The target was chromosomal protein MC1: MSEKKYFVLMENGKDTSTVYHNKQPRQAALKAANKGHKDIRLRERGTDKVHVFTGQRNQVPKPASAPAWLKGDTVWKANVSKVGIERL

Starting nanobody, numbered sequentially along the chain: QVQLQESGGGLVQAGGSLRLSCAASEHIDSDYVMGWFRQAPGKEREFVAAIYWSDGDTYYADSVKGRFTISRDNAKRTQYLQMSSLKPEDTAVYYCAASLFRYYDEETGFVDYWGQGTQVTVSS

Here is the predicted structure of the unmutated complex.
Amino acid sequence: MSEKKYFVLMENGKDTSTVYHNKQPRQAALKAANKGHKDIRLRERGTDKVHVFTGQRNQVPKPASAPAWLKGDTVWKANVSKVGIERL
Amino acid sequence: QVQLQESGGGLVQAGGSLRLSCAASEHIDSDYVMGWFRQAPGKEREFVAAIYWSDGDTYYADSVKGRFTISRDNAKRTQYLQMSSLKPEDTAVYYCAASLFRYYDEETGFVDYWGQGTQVTVSS
């Protein structure tokens, strides 16, 4: 029953060119946090609904399941916390 | 969001060569690992080759070492897989892949974007 939606990353109250295509806004927020965004505002495209998250990313040990072609001892792992929903 | 488009697949005789291309819809920065996976009928998708966009380091599956070469053209946002000395066992759908190699996503794992695939068929 879940369809993917388009979430537009916002900065300074305006849409950016970055658009995520995910089933849930938390998935899009995690992608934004992985790029280093800490204040994450995601507008559902075609609406005035804005999902608001805080985000962080930390280096963690590379999991044992990681493929051999991933070099290095660490990967970034993002975490997000939902703040709420805002209407424009 | 990166979109990946493969080209160059087709039918080729054993011992022959093909070059696959994969173009990205957006700028590829130094955080990406680009690569190829393949899936033969009835088998799981397997790793073929990867190239780090930052420094050009390459990695190959043992089954293709010495026969396949992955390369990149940063200006064209395109990676290439040169396949030589092809065998019937190389027959598969080949998928372009992109990974933000310094990021882990519990839901998608280590490959963030997949192409739609291009068929390579190697006849005896």

Nothing here was measured in the lab, and all structures and effects on binding are computational predictions.

## Mutant 1

S99A+F101K+R102N+Y103S changed the nanobody's CDR3. S99 had rested against target W69, and F101 grazed target L70 and V75. R102 lay on target W76 and hydrogen-bonded to it backbone to backbone, while Y103 touched target N34.

The mutant was predicted to bind more tightly than the starting design and became the current lead. A99 and S103 kept their contacts, N102 kept the backbone bond, and K101 had no steady partner. Binder L100 now reached target N34, and binder Y104 reached target K77. Shedding bulk may have let the loop settle, though no single replacement could be credited.

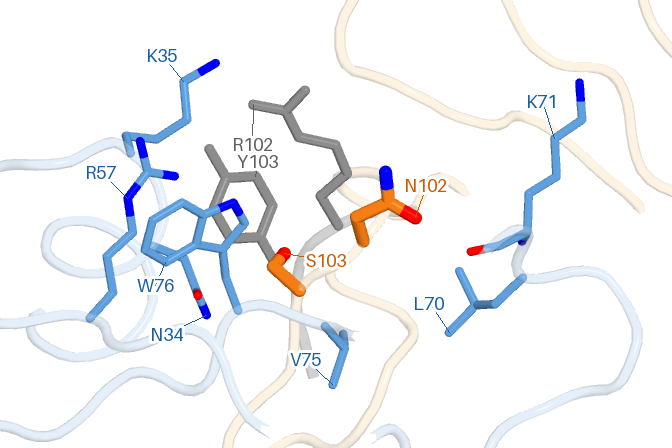
R102N+Y103S near target N34, V75 and W76, with old side chains gray, new ones orange and target residues blue. Only one of the repeated predictions is pictured each time, with dashes for its possible hydrogen bonds; the discussion ignores those that don't recur across predictions.

## Mutant 2

Y113L replaced a CDR3 tyrosine that leaned on target K31. Predicted affinity was about the same, so the lead stayed. L113 made no lasting contact and binder Q1 let go of target H21, while binder T108 picked up target Q27. The tyrosine's contact seemed dispensable.

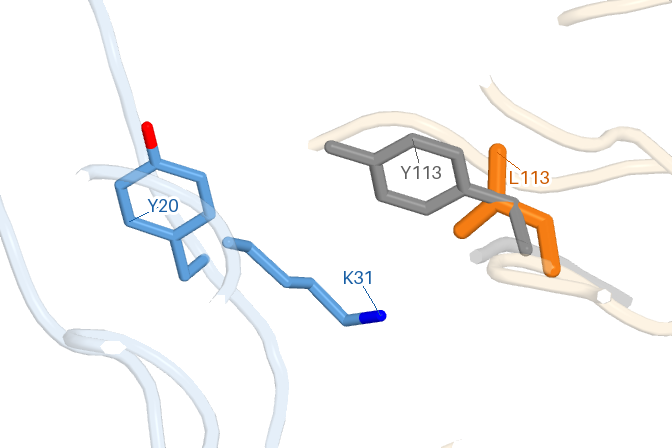
Y113L with target Y20 and K31.

## Mutant 3

F110Y added a hydroxyl to the CDR3 ring lying against target P63, A66, P67 and L70. Computed binding hardly moved, and F110 was kept. The tyrosine covered much the same patch, trading target P63 for W69. Either ring apparently suited this nonpolar surface.

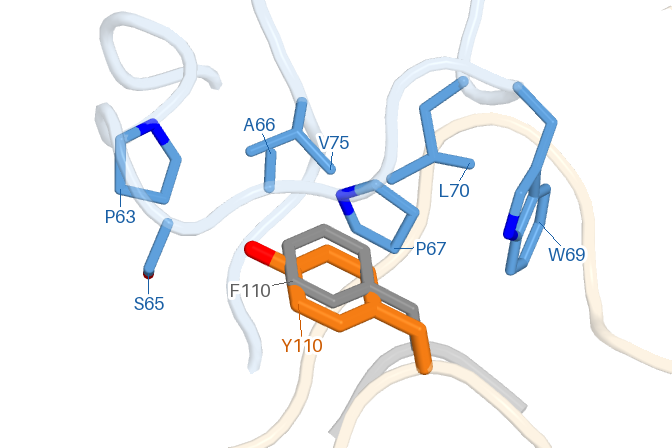
F110Y among target P63, A66, P67, W69 and L70.

## Mutant 4

L100F+S103P+D105G+F110N all fell in CDR3. L100 had touched target N34 and K35, S103 target N34, D105 target L30, and F110 the patch around target P67 and L70.

This was a far poorer predicted binder and was dropped. It could not be placed reliably on the target, so its contacts were unknown. A polar amide at 110 probably suited the nonpolar patch badly, and proline and glycine could also have reshaped the loop.

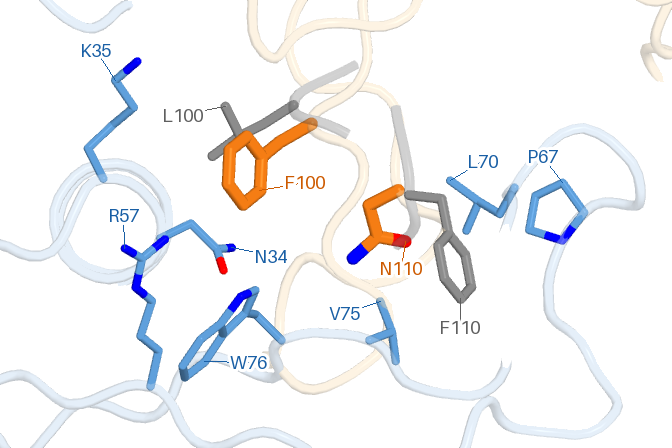
F110N+L100F laid onto the earlier design's pose, near target N34, K35, P67 and L70.

## Mutant 5

Y59M+L100W+F110Y involved CDR2's Y59, which lay against target W69, along with L100 by target N34 and K35 and F110 by target P67 and L70.

Predicted affinity was lower, and the lead stood. No dependable binding arrangement emerged. Since F110Y alone had been neutral, the likelier causes were losing the ring at 59 or fitting a rigid indole at 100.

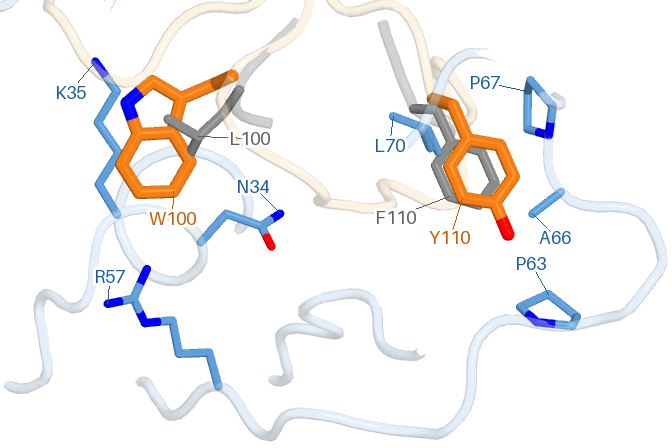
F110Y+L100W near target N34, K35, P67 and L70.

## Mutant 6

Y52R replaced a CDR2 tyrosine that touched target K71 and hydrogen-bonded to the backbone of target W69 and K71.

The mutant was superior by the score and took over as the current lead. R52 put a positive charge close to target K71, and binder D55 lost its salt bridge to that lysine, so the local chemistry did not explain the gain. Elsewhere, binder F37 regained target W69, binder S103 hydrogen-bonded to target N34, and binder Y104 settled against target W76. The benefit may have come indirectly, from a shift in how the nanobody sat.

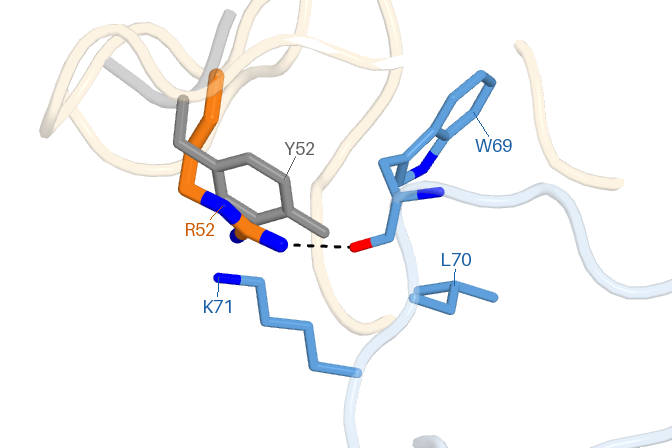
Y52R beside target W69, L70 and K71.

## Mutant 7

S103D+D112K+Y113W altered the serine hydrogen-bonded to target N34 and the end of CDR3, where D112 made a backbone hydrogen bond to target K31 and Y113 leaned on the same lysine.

Computed binding went down sharply, and the mutant was set aside. Its position on the target was uncertain. A lysine at 112 could have been repelled by target K31, or an aspartate at 103 could have upset the bond to target N34.

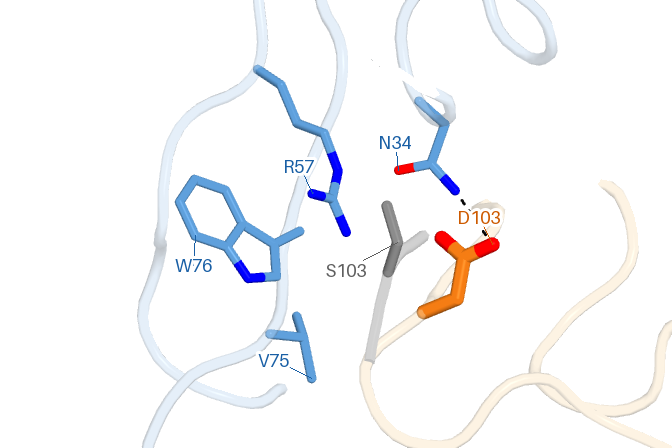
S103D with target N34, R57, V75 and W76.

## Mutant 8

D57E+L100R+E106Q spanned CDR2 and CDR3. D57 and E106 had formed salt bridges with target K71 and K77, respectively, and L100 had rested on target N34 and K35.

Predicted affinity was higher, making this the current lead. E57 preserved its salt bridge, while the neutral Q106 simply lay against target K77. R100 still touched target N34, and both it and binder K101 made backbone hydrogen bonds to target W69. Binder S103 added a hydrogen bond to target R57, and binder F110 exchanged target A66 for V75. The richer hydrogen bonding plausibly outweighed the lost charge pair, but the replacements were not tested separately.

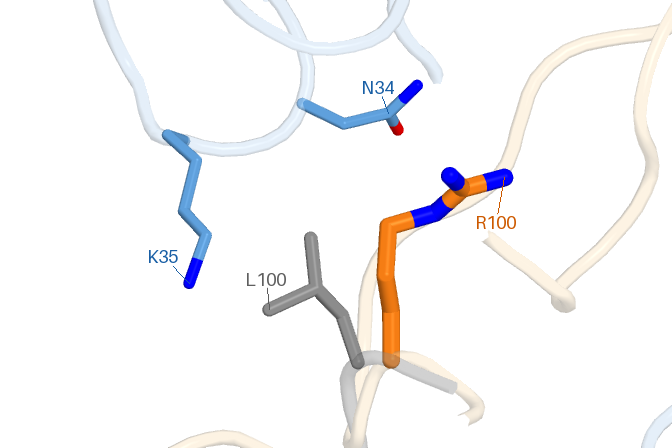
L100R next to target N34 and K35.

## Mutant 9

D29Y+A50V+Y59F+S103T touched every CDR. D29 had a salt bridge with target K35, A50 and Y59 lay against target W69, Y59 also met target A68, and S103 hydrogen-bonded to target N34 and R57.

The mutant was predicted to bind far more weakly and was discarded. With no trustworthy model of the complex, the cause stayed open. Tyrosine could not supply the salt bridge, and branched side chains at 50 and 103 may have crowded close contacts.

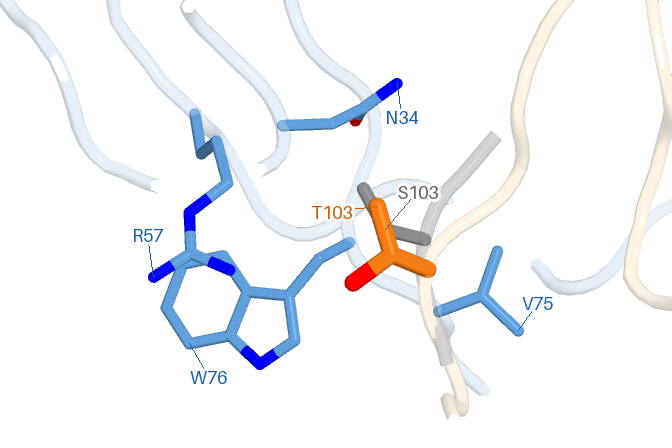
S103T near target N34, R57 and W76.

## Mutant 10

M34L changed a CDR1 residue with no regular target contact. It was level with the lead by the score and was not adopted. Leucine also stayed clear of the target, although binder F47 slipped off target W69. A conservative swap away from the interface probably had little to change.

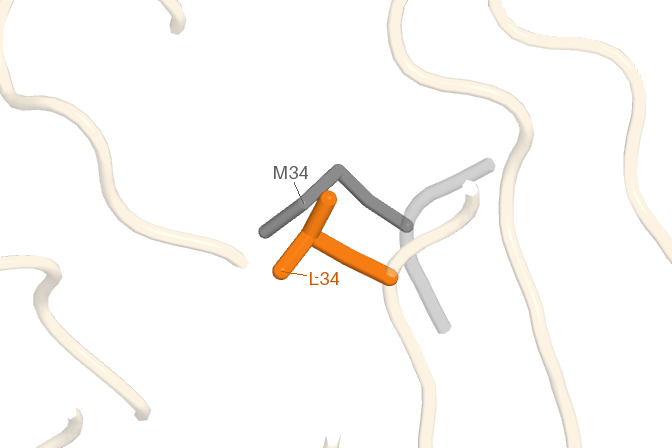
M34L, with no target residue close enough to be drawn.

## Mutant 11

D105P+F110Q+D112E+Y113H lay in the latter half of CDR3. D105 had touched target L30 and A78 and hydrogen-bonded to target N34, while F110 covered target P67, L70 and V75. D112 and Y113 only brushed target K31, and Y113 also brushed target Y20.

Predicted affinity was much lower, so the lead was retained. The complex could not be modelled with confidence. Again a polar amide had replaced the ring at 110, a likely mismatch, and proline at 105 may have distorted the loop.

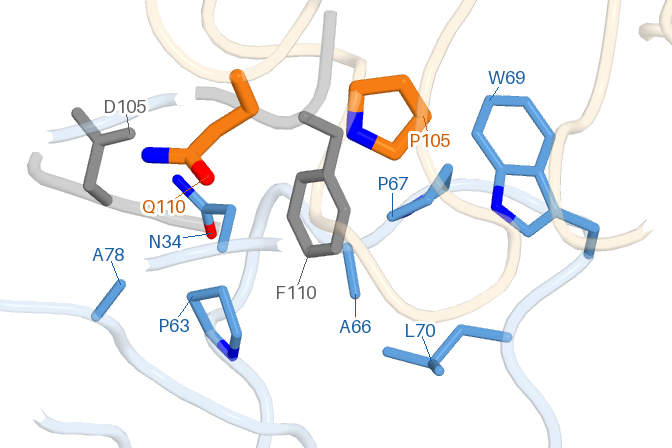
F110Q+D105P laid onto the earlier design's pose, near target N34, P67, L70 and A78.

## Mutant 12

Y104F+D105T+E107S changed the middle of CDR3. Y104 had lain against target P63, V75 and K77, paired its backbone with target W76 and A78, and made a backbone hydrogen bond to target N34. D105 also bonded to target N34, and E107 touched target L30 and formed a salt bridge with target R26.

This mutant was markedly inferior by the score and went no further. It had no well-defined placement. Removing the tyrosine hydroxyl and both carboxylates together may have cost too much polar bonding, though their shares were unknown.

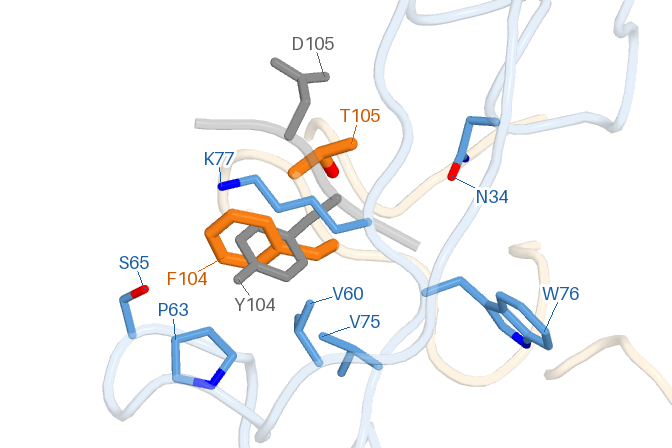
Y104F+D105T near target N34, P63, V75, W76 and K77.

## Mutant 13

F110I put a branched aliphatic side chain in place of the CDR3 ring on target P67, L70 and V75. Computed binding went down steeply, and phenylalanine stayed.

No convincing complex was found, and here a single replacement was responsible. Given that tyrosine had been tolerated in an earlier lead, hydrophobicity alone seemed insufficient. The patch probably needed the reach and flat face of an aromatic ring.

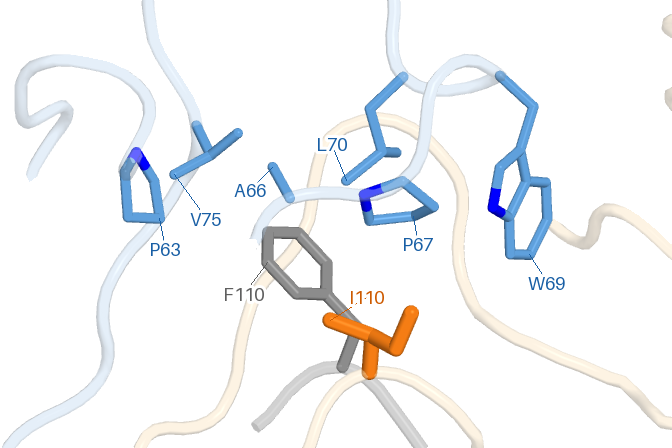
F110I among target P67, W69, L70 and V75.

## Mutant 14

V33Y+D105I+Q106D+Y113W combined CDR1's V33, which touched target W69, with CDR3 positions. D105 had met target L30, N34 and A78, Q106 lay along target K77, and Y113 skimmed target Y20 and K31.

It was a much poorer predicted binder and was not kept. Its contacts could not be determined. Tyrosine may have been too large beside target W69, and isoleucine lacked a side-chain group that could hydrogen-bond to target N34.

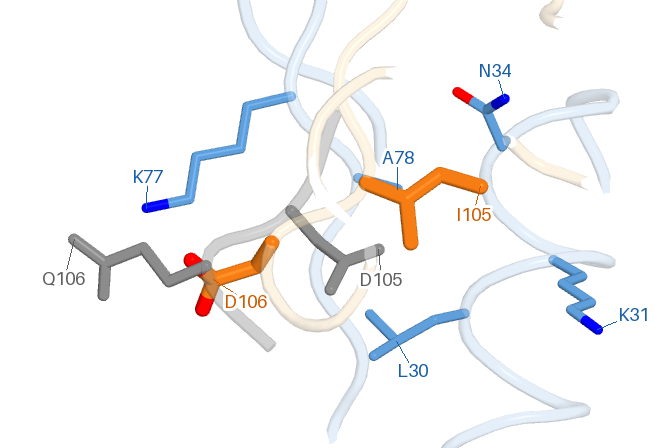
D105I+Q106D near target L30, N34, K77 and A78.

## Mutant 15

V33I+S103K+Q106N replaced the valine against target W69, the serine bonded to target N34 and R57, and the glutamine on target K77.

The mutant was predicted to bind much more weakly, leaving the lead unchanged. No reliable docking arrangement appeared. Lysine at 103 was a plausible cause, bringing a positive charge toward target R57, but the milder replacements could not be ruled out.

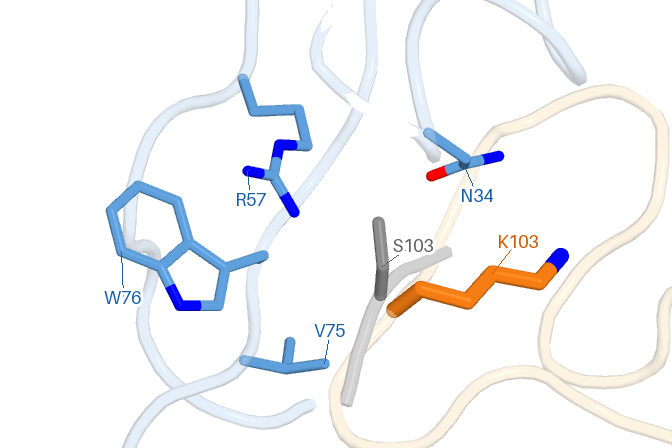
S103K beside target N34 and R57.

## Mutant 16

R100P+S103V+D105E changed CDR3 residues that all contacted target N34. R100 also made a backbone hydrogen bond to target W69, S103 bonded to target R57, and D105 touched target L30 and A78.

Predicted affinity was far lower, and none was carried forward. The binding geometry was unresolved. Proline has no backbone NH and valine no hydroxyl, so the loop's hydrogen-bond network may have come apart.

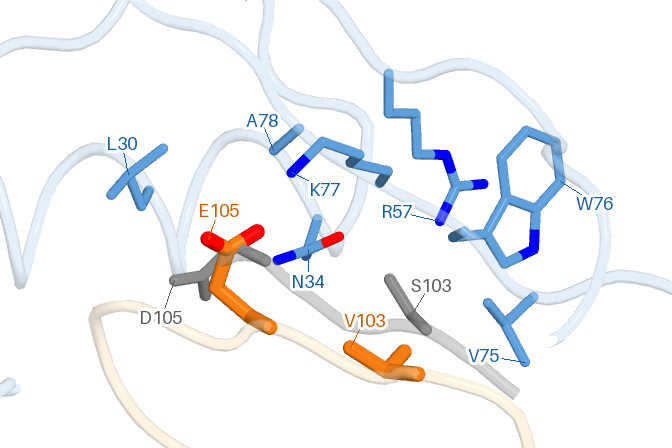
S103V+D105E near target L30, N34, R57 and A78.

## Mutant 17

A99V+Y104W+Y113F included the CDR3 alanine against target W69, the tyrosine spanning target N34, P63 and V75 through A78, and the tyrosine grazing target Y20 and K31.

By the score it was greatly inferior, so the lead held. V99 still touched target W69, and F113 had no steady partner. W104 kept its packing and backbone pairing but lost the bond to target N34. Binder R100 lost its bond to target W69, and binder F47 and Y59 left target A68. Extra bulk at 99 or 104 may have nudged the loop out of place, although the many surviving contacts made so large a drop hard to explain.

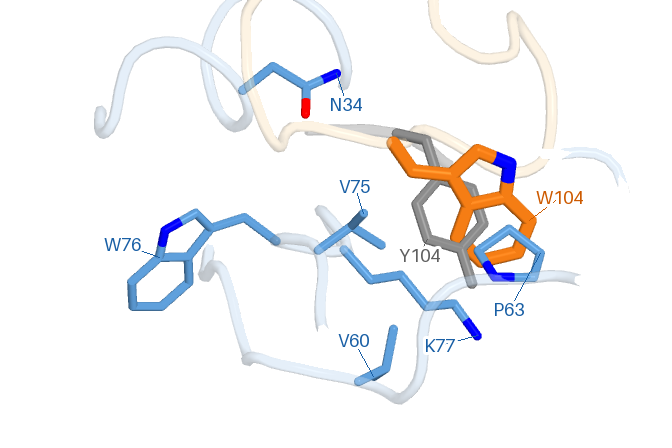
Y104W with target N34, P63, V75, W76 and K77.

## Mutant 18

Y32L+E107D+Y113L involved CDR1's Y32 on target K35, E107 on target L30 and salt-bridged to target R26, and Y113 lightly touching target Y20 and K31.

Computed binding was essentially unchanged, and the lead stayed. Neither leucine made a steady contact, and the shorter D107 kept target L30 but lost the salt bridge. Binder Q1 and F47 also lost packing, while binder F110 regained target A66. The lost contacts probably contributed little.

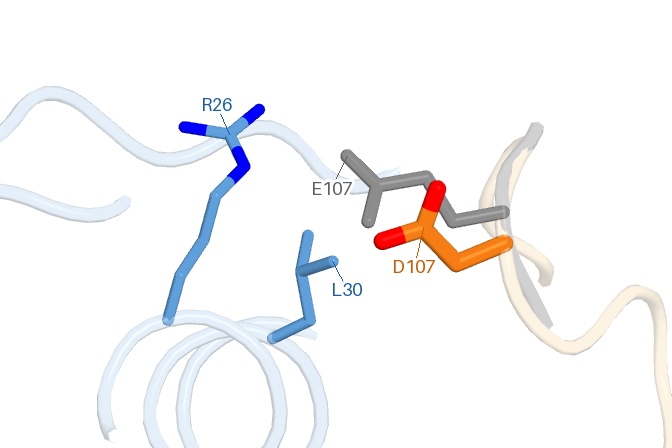
E107D with target R26 and L30.

## The overall best and what the target favored

The best design was mutant 8, carrying Y52R+D57E+S99A+L100R+F101K+R102N+Y103S+E106Q. It was predicted to bind far more tightly than the starting nanobody, with moderate confidence in the modelled interface.

Final sequence: QVQLQESGGGLVQAGGSLRLSCAASEHIDSDYVMGWFRQAPGKEREFVAAIRWSDGETYYADSVKGRFTISRDNAKRTQYLQMSSLKPEDTAVYYCAAARKNSYDQETGFVDYWGQGTQVTVSS

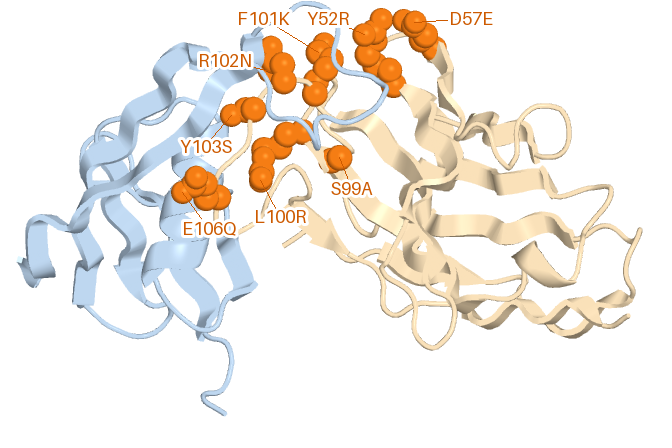
The whole final complex, with the target pale blue, the binder pale orange and side chains that differ from the start as orange spheres.

The predictions favored an aromatic ring at binder position 110, against target P67, L70 and V75. This was the clearest requirement, since tyrosine was tolerated and isoleucine alone sharply lowered computed binding. Target W69 was surrounded by small nonpolar side chains at binder V33, A50 and A99 and by rings at F47 and Y59.

They also favored a CDR3 whose backbone paired with target W76 and A78 through binder N102 and Y104, with tyrosine at 104 covering target P63, V75 and K77. A small hydroxyl at binder 103 and aspartate at 105 hydrogen-bonded to target N34. Acidic binder residues at 29 and 57 met target K35 and K71. Arginine at binder 52 helped for unclear reasons, and arginine at 100 was favored as part of a combination. Binder positions 32, 34, 107 and 113 accepted some changes with little predicted effect.

The main thing to avoid, by these predictions, was a nonaromatic residue at binder 110. Enlarging the small residues around target W69, putting a ring at binder 100, or replacing binder S103, Y104 or D105 also went with weaker predicted binding, though only ever alongside other replacements.